Substitutions in an antibody Fv directed at a TPR repeat protein

The target was the tetratricopeptide TPR_2 repeat protein of Pseudanabaena sp. ABRG5-3.

Target sequence, whose residues carry no prefix: MYFYLNPQPSYALPQQSPTLISSLDAAALYARGVQKQRKGDFKGAIADYTASIRLNPKNADAYFNRGFVNRIRELGGNL

Starting Fv, with heavy (H:) and light (L:) chains each numbered sequentially: VH: QVQLVQSGSELKKPGASVKVSCKASEYTLNDQFMNWVKQAPGQGFEWMGWIYPPKGKKTYAQGFTGRFVFSLDTSVSTAYLQISSLKAEDTATYYCANSDFPLIEYWGQGTTVTVSS VL: DVVMTQTPPSLPVNPGEPASISCRSSQSLLHEHGNARVHWYLQKPGQSPQLLIYKVSNRFSGVPDRFSGSGSGTDFTLKISWVEAEDVGVYFCSQDMHFPPTFGGGTKLEIK

In silico complex, binder last:
Amino acid sequence: MYFYLNPQPSYALPQQSPTLISSLDAAALYARGVQKQRKGDFKGAIADYTASIRLNPKNADAYFNRGFVNRIRELGGNL
Amino acid sequence: QVQLVQSGSELKKPGASVKVSCKASEYTLNDQFMNWVKQAPGQGFEWMGWIYPPKGKKTYAQGFTGRFVFSLDTSVSTAYLQISSLKAEDTATYYCANSDFPLIEYWGQGTTVTVSS
Amino acid sequence: DVVMTQTPPSLPVNPGEPASISCRSSQSLLHEHGNARVHWYLQKPGQSPQLLIYKVSNRFSGVPDRFSGSGSGTDFTLKISWVEAEDVGVYFCSQDMHFPPTFGGGTKLEIK
Repeated sequence: MYFYLNPQPSYALPQQSPTLISSLDAAALYARGVQKQRKGDFKGAIADYTASIRLNPKNADAYFNRGFVNRIRELGGNL
Repeated sequence: QVQLVQSGSELKKPGASVKVSCKASEYTLNDQFMNWVKQAPGQGFEWMGWIYPPKGKKTYAQGFTGRFVFSLDTSVSTAYLQISSLKAEDTATYYCANSDFPLIEYWGQGTTVTVSS
Repeated sequence: DVVMTQTPPSLPVNPGEPASISCRSSQSLLHEHGNARVHWYLQKPGQSPQLLIYKVSNRFSGVPDRFSGSGSGTDFTLKISWVEAEDVGVYFCSQDMHFPPTFGGGTKLEIK
């Protein structure tokens, strides 16, 4: 009679969960994008929002802010 | 807390000009949008556009790209709306309002411009 | 442009009773990421408009908890769980999800 042995799962969730690590990095990128937006660096803000979205695709404010900055540029402000 | 104080109401004839002022009590020249909003008598609010202080960049809504000019005087923390060649349809209350992108947070008390012959 | 249709245009209420104001958008304000941007303002008699609720349900600083917001898609509601005399004024909704920002026509809340 053999016992079937399963390997113990790892408990190092942050190292095995890229989403948790990515969310922390994504929050910093989002915050930097907001600061660039407030300084009028719209190109830099879009880049930071895009990188933040890649790392955390569930931050609705990042999508909205990126779209809005693009919209301002298209509507003829000399940005 | 930001306070926006607008200039007094004005009675104008068609073809004249008006310049509405909006002074911010704690506004610094940096990173807040100054919006202008029109409310015609018996009608809702209509967003006219904004000016962005760090770059002086202006965005005008459709319908406000001609006779309407936004400006800033940062030395006195004051935004301006100038309307030239006034028409009867310009009769309205005009509000300044600041926003932290794009949420409008604080409003001025409004300036009523009446255009009549 | 997104049209915001607000009902009722006038709302007489007895003090201490609840009030409910509706705002309907001409197009859905849903995104795949679930973020609606509908806001509520109050203009008390003789005062500047003031922000009450932002992004559907978030109370702005200093707003009493008897004010609440809800809704999704095209239908949004502001509720006052009990009306006080200081609540008299014109309430209006707005959206800034789609450019340009647009506003509802207003609801005048009055004490009966």

All structures and binding effects described here were predicted by computation, and none was measured.

1. The first variant, L:F99W, enlarged a CDR-L3 ring that lay against F68, R71 and L75. Predicted binding was essentially unchanged, and the starting design was kept. Tryptophan met the same residues without the backbone hydrogen bond to R71, so the extra aromatic surface seemed to offer no net gain.

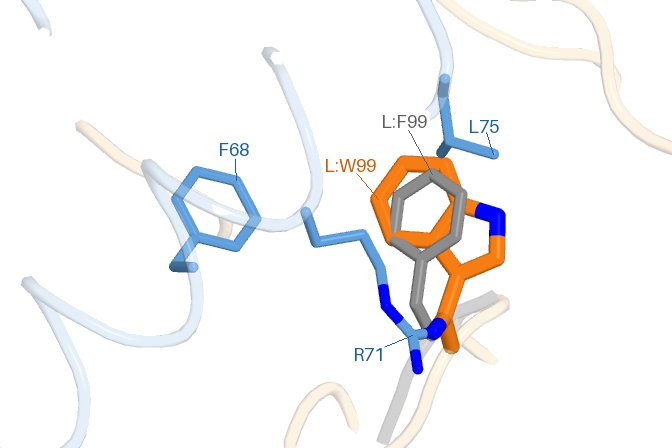
L:F99W is shown beside F68, R71 and L75, with the old side chain gray, the new one orange and target residues blue. Throughout, dashed lines are the polar contacts of just the one model drawn; the text goes by what most predictions agree on, which may be fewer bonds.

2. In H:K57R + H:P102T + L:R37S, the original lysine hydrogen-bonded to the N78 backbone and touched L79, the proline contacted F64 and F68, and the arginine rested on F64. The combination was predicted to weaken binding and was dropped. The new residues could not be placed reliably. Disturbing both partners of F64 may have mattered, but no single substitution could be blamed.

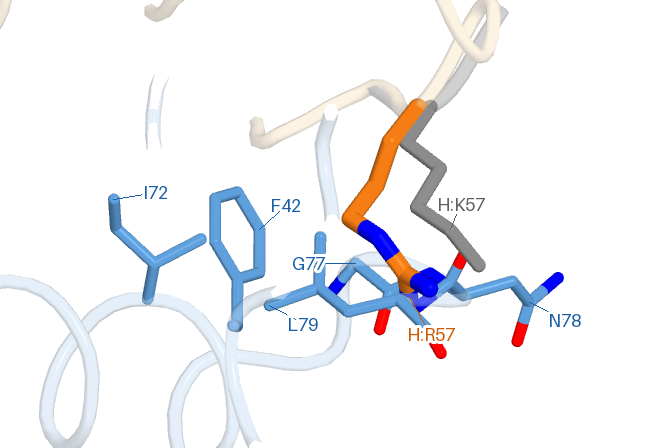
H:K57R is overlaid on the earlier pose, near I72, N78 and L79.

3. H:K57F + H:T59L replaced the same lysine and a CDR-H2 threonine that grazed L75. Predicted binding stayed level, and neither substitution was retained. H:F57 reached F42 and H:L59 settled against L75, but H:Y52 lost its bond to G40 and H:F101 left F68 and V69. The hydrophobic gains probably just offset the losses.

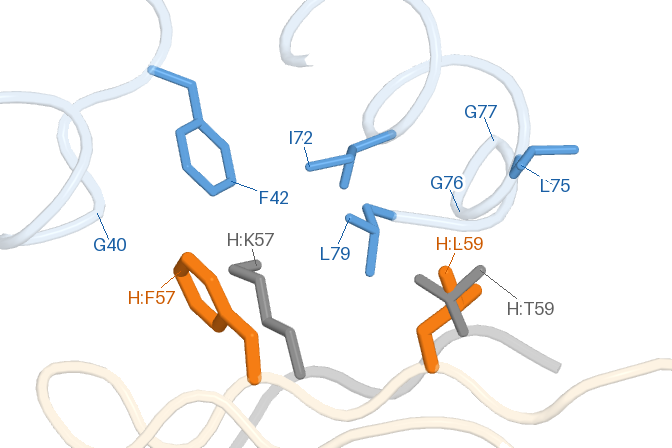
H:K57F + H:T59L is shown with F42, I72, L75 and L79.

4. H:K57S alone shortened the side chain that reached N78 and L79. It made little difference to predicted binding, so the starting design remained the best so far. Serine only brushed L79, and H:W50 and H:Y52 lost some contacts, while H:K55 gained a hydrogen bond to the G40 backbone. The bond to N78 thus appeared dispensable.

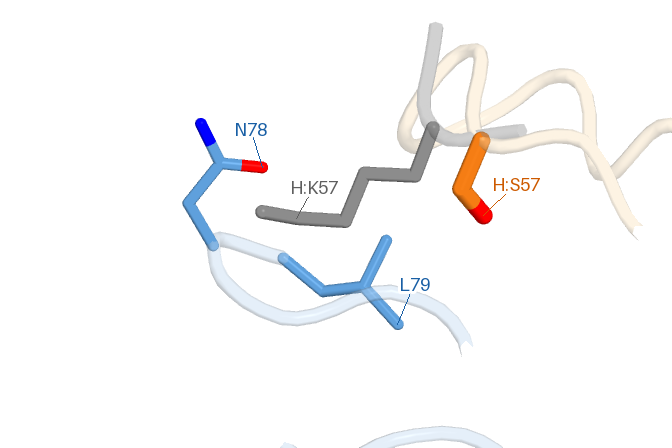
H:K57S is shown beside N78 and L79.

5. H:Y52F + L:N35Y altered a tyrosine that lay on G40 and F42 and hydrogen-bonded to the backbones of Q37, R38 and G40, along with an asparagine touching A60. Predicted binding was stronger, and this became the best design so far. H:F52 kept the packing without the hydrogen bonds, and L:Y35 stayed on A60. Elsewhere, H:K55 bonded to the G40 backbone and L:H31 met Y63. Burying a hydroxyl carries a desolvation cost that its bonds may not have repaid, although the two substitutions were not tested separately.

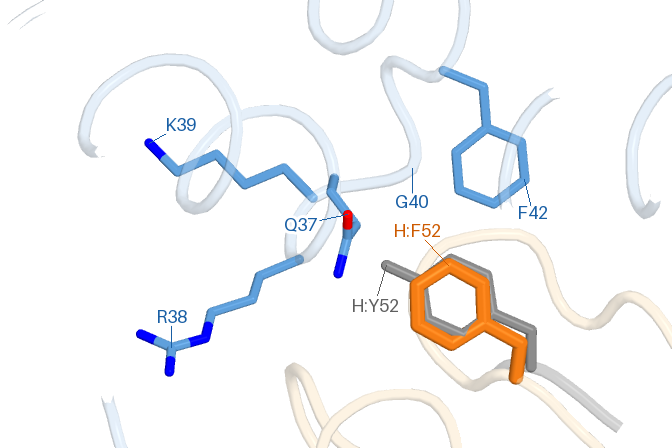
H:Y52F is shown with Q37, R38, G40 and F42.

6. L:H31E + L:H33F exchanged two CDR-L1 histidines, both in contact with Y63. With predicted binding about the same, the pair was set aside. The pose shifted, and L:F33 spread over K58, A60 and Y63 while L:E31 found no lasting partner. One change may have compensated for the other.

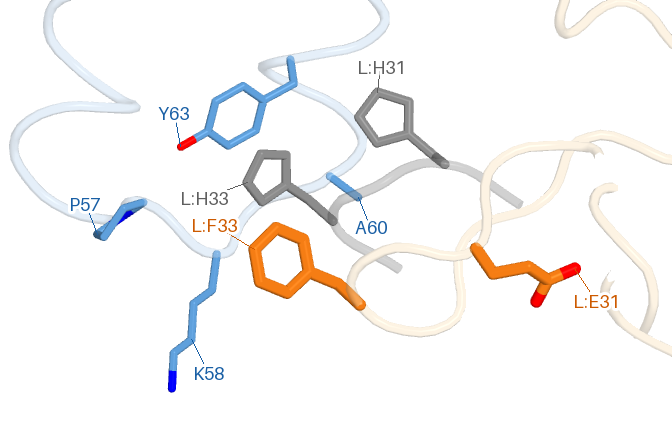
L:H31E + L:H33F is shown near K58, A60 and Y63, with the old binder overlaid on the new pose.

7. H:F101H + L:R37L replaced the CDR-H3 ring lying among Q37, N65, F68 and V69, and the arginine on F64. Predicted binding was much weaker, and the variant was discarded. No dependable pose emerged to explain why. As in variant 2, L:R37 had been removed, which hinted that its guanidinium group, a good partner for aromatic rings, was useful near F64.

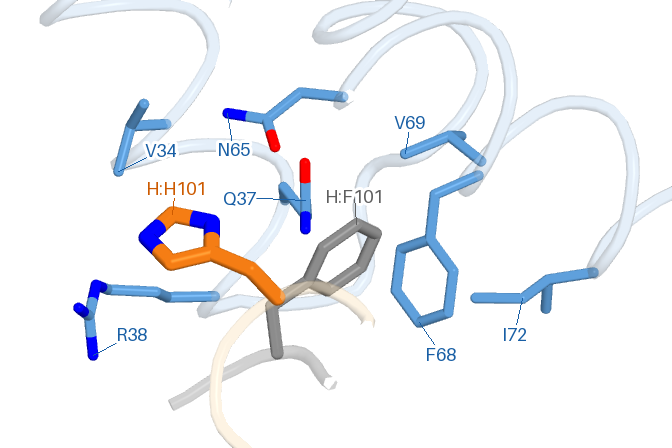
H:F101H is shown among Q37, N65, F68 and V69.

8. H:P54R + L:Y54K introduced positive charges in place of a proline touching K39 and a framework tyrosine with no stable target contact. The pair left predicted binding much as it was and was not adopted. H:R54 stayed against K39 and bonded to the R38 backbone, whereas L:K54 remained unengaged. Repulsion from these basic target residues may have cancelled the new bond's benefit.

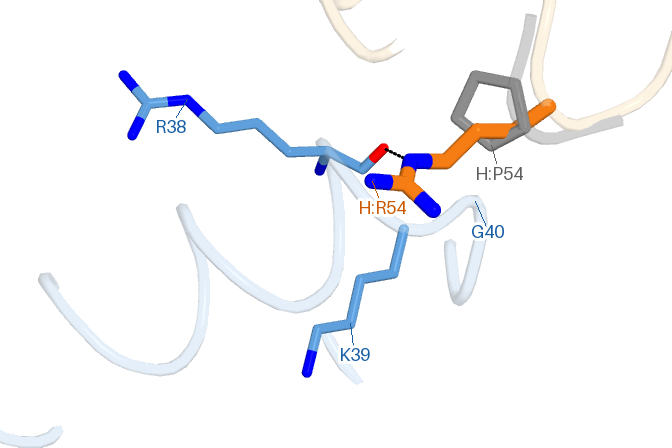
H:P54R is shown beside R38, K39 and G40.

9. In H:K58F + L:Y35Q, the outgoing lysine had no persistent contact and the tyrosine lay on A60. No appreciable change in binding was predicted, and the best design so far stood. H:F58 skimmed G77 and L79, and L:Q35 skimmed A60 and D61, contacts probably too light to matter.

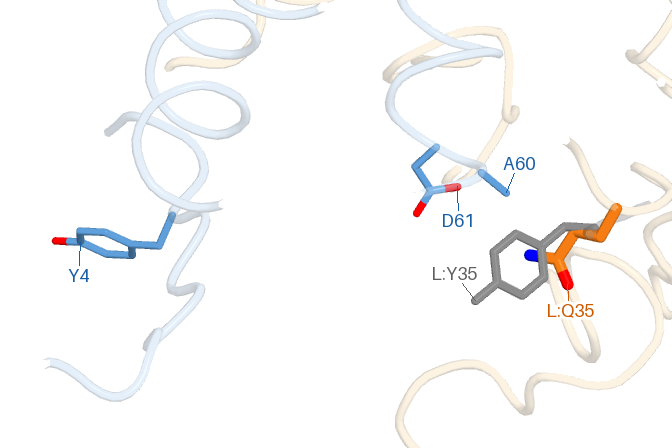
L:Y35Q is shown with Y4, A60 and D61.

10. L:F99L put a branched aliphatic side chain in place of the ring then resting on F68 and R71. This single substitution was predicted to strengthen binding and was carried forward. Leucine contacted L79, H:K57 bonded to the backbones of I72 and L75, and H:Y60 formed a main-chain hydrogen bond with G77, although L:H31 left Y63. Being smaller than phenylalanine or tryptophan, leucine may have let the target's C-terminal loop settle against the heavy chain.

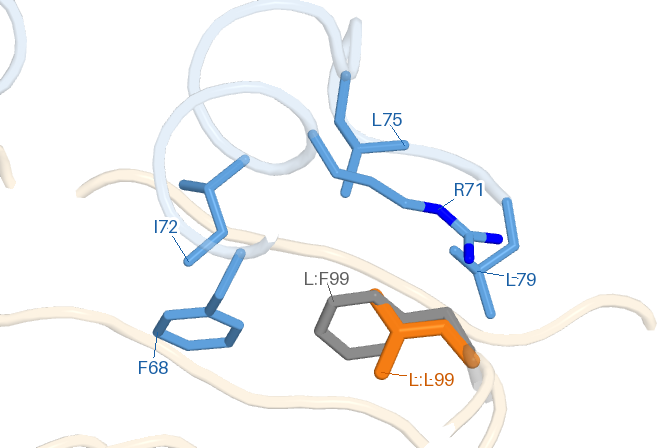
L:F99L is shown among F68, R71, L75 and L79.

11. H:N30T changed a CDR-H1 residue that only just reached R38. Predicted binding held steady, and the asparagine was kept. Threonine made the same marginal contact, consistent with a position at the rim of the interface.

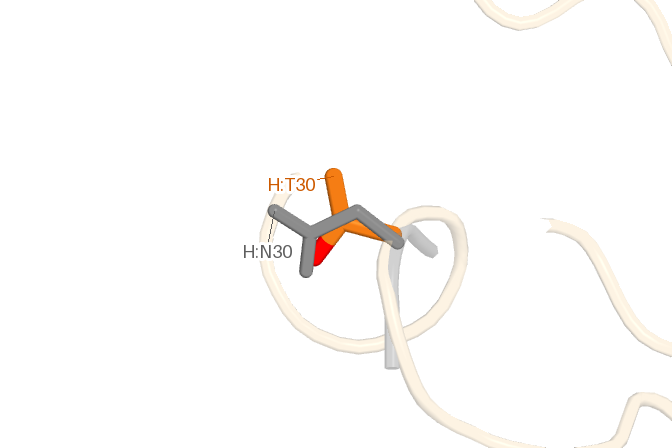
H:N30T is shown with no target residue near enough to be drawn.

12. H:F52S + H:T59Y + L:G34I replaced the ring on G40 and F42, a threonine now against L79, and a glycine grazing A60. Weaker binding was predicted, so the set was rejected. H:Y59 retained L79 and L:I34 reached Y63 and F64, but H:S52 disengaged, and other heavy-chain contacts with R38, F68 and L79 disappeared. Loss of the ring was a plausible cause, though not an isolated one.

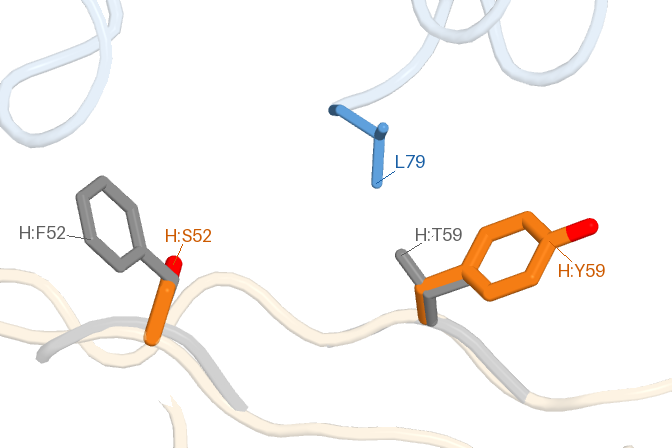
H:F52S + H:T59Y is shown with L79, the old binder being overlaid on the new pose.

13. H:D31E + H:F101S + H:P102G changed an aspartate against R38, the ring then touching V34, Q37 and N65, and the proline on F64 and F68. Together they were predicted to strengthen binding, giving a new best design so far. H:E31 stayed on R38, H:S101 hydrogen-bonded to Q37 and N65, and H:G102 scarcely reached F68. H:T59 also bonded to the G76 backbone, L:L99 gained L75, and L:Y35 met F64 as L:M97 left it. A small hydroxyl probably suited the two amides, perhaps helped by glycine's flexibility, but the credit belonged to the set.

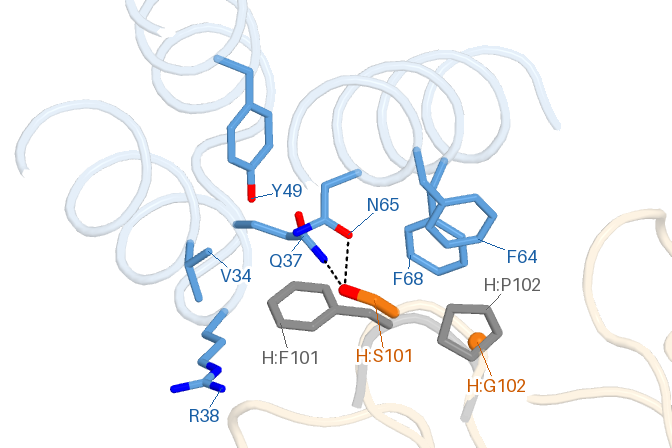
H:F101S + H:P102G is shown with Q37, F64, N65 and F68.

14. L:Y35P removed the ring covering A60 and F64. The effect on predicted binding was negligible, and tyrosine stayed. Proline made no sustained contact, so the contacts did not explain the tolerance, unless this packing had contributed little.

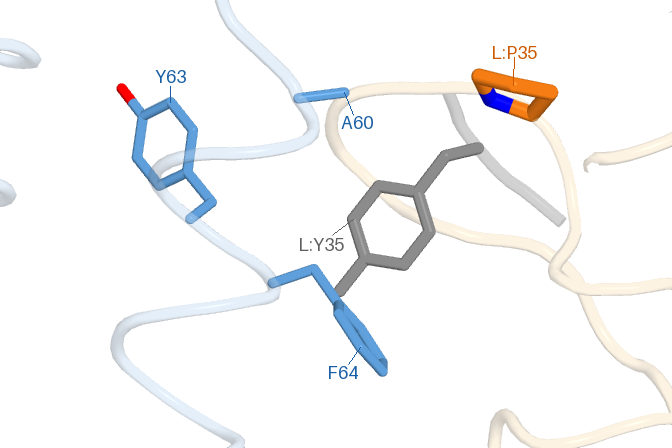
L:Y35P is shown near A60, Y63 and F64.

15. H:F52P + L:L99D replaced the ring on G40 and F42 and the leucine among R71, L75 and L79. The pair was predicted to weaken binding greatly and was abandoned. L:D99 formed a salt bridge with R71 and still touched L79, but H:P52 lost hold of the target, H:P54 left K39, and H:K55 left G40. The salt bridge apparently could not repay a disrupted CDR-H2 contact, a charge beside leucines, or both.

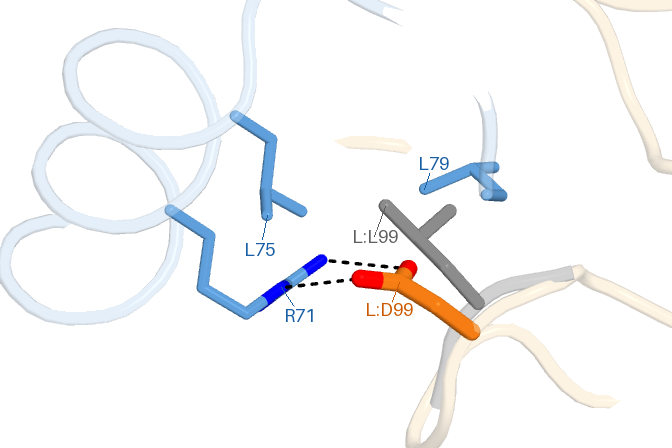
L:L99D is shown beside R71, L75 and L79.

16. H:F33I + L:Y35T + L:R37D altered a phenylalanine on F68 and I72, the tyrosine on A60 and F64, and the arginine on F64. Predicted binding was far weaker, and none was kept. The pose was too uncertain to assign contacts. Since L:Y35 had tolerated glutamine and proline, the likelier causes were loss of the H:F33 ring or charge reversal at L:R37.

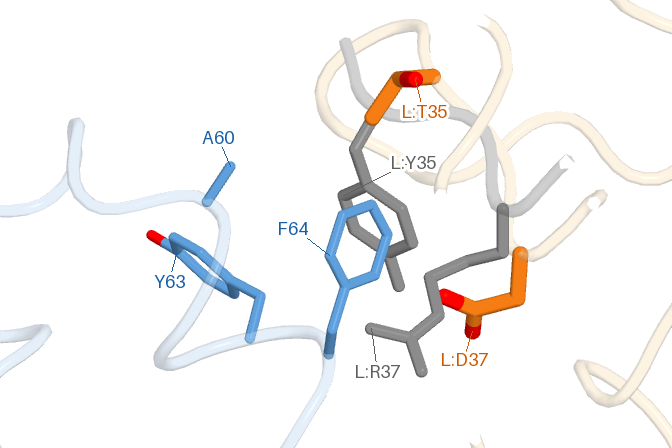
L:Y35T + L:R37D is shown with A60, Y63 and F64.

The best design overall was variant 13, carrying H:D31E + H:Y52F + H:F101S + H:P102G + L:N35Y + L:F99L. Its predicted binding was much stronger than that of the starting design, and its interface was modelled with moderate confidence.

Final sequence: VH: QVQLVQSGSELKKPGASVKVSCKASEYTLNEQFMNWVKQAPGQGFEWMGWIFPPKGKKTYAQGFTGRFVFSLDTSVSTAYLQISSLKAEDTATYYCANSDSGLIEYWGQGTTVTVSS VL: DVVMTQTPPSLPVNPGEPASISCRSSQSLLHEHGYARVHWYLQKPGQSPQLLIYKVSNRFSGVPDRFSGSGSGTDFTLKISWVEAEDVGVYFCSQDMHLPPTFGGGTKLEIK

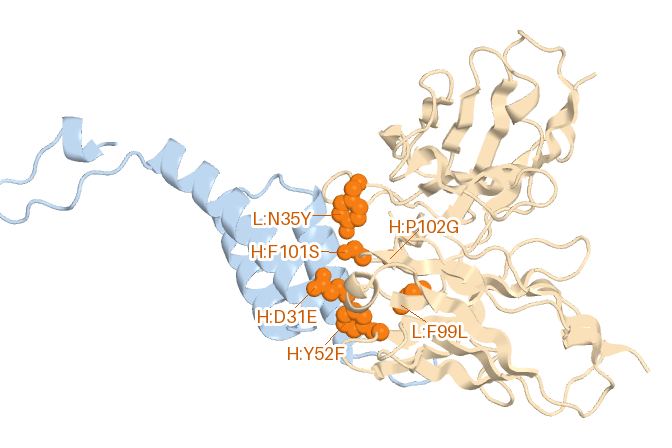
The final complex is shown with the target pale blue, the binder pale orange and side chains that differ from the start as orange spheres.

Taken together, the predictions favored a binder that covered the target's hydrophobic patches and met its polar groups with polar partners. In the final model, aromatic side chains supplied much of the cover, with H:F33 and H:W50 on F68 and I72, and H:F52 on G40 and F42. The clearest single preference was for leucine over an aromatic ring at L:99, beside R71, L75 and L79, while H:K57, H:T59 and H:Y60 bonded to the backbone of the C-terminal loop. Facing Q37 and N65, the small polar H:S101 was favored in company with H:G102 and H:E31. Salt bridges joined H:D100 to R38 and L:K55 to D61, although neither was tested by substitution.

The predictions argued against replacing L:R37, which lay on F64, or removing the ring at H:52, since every variant that did so fared worse, albeit always with other changes present. Aspartate at L:99, isoleucine at H:33 and histidine at H:101 were suspect with the same reservation. Changes at H:30, H:58 and L:54, which made little or no target contact, brought no predicted benefit.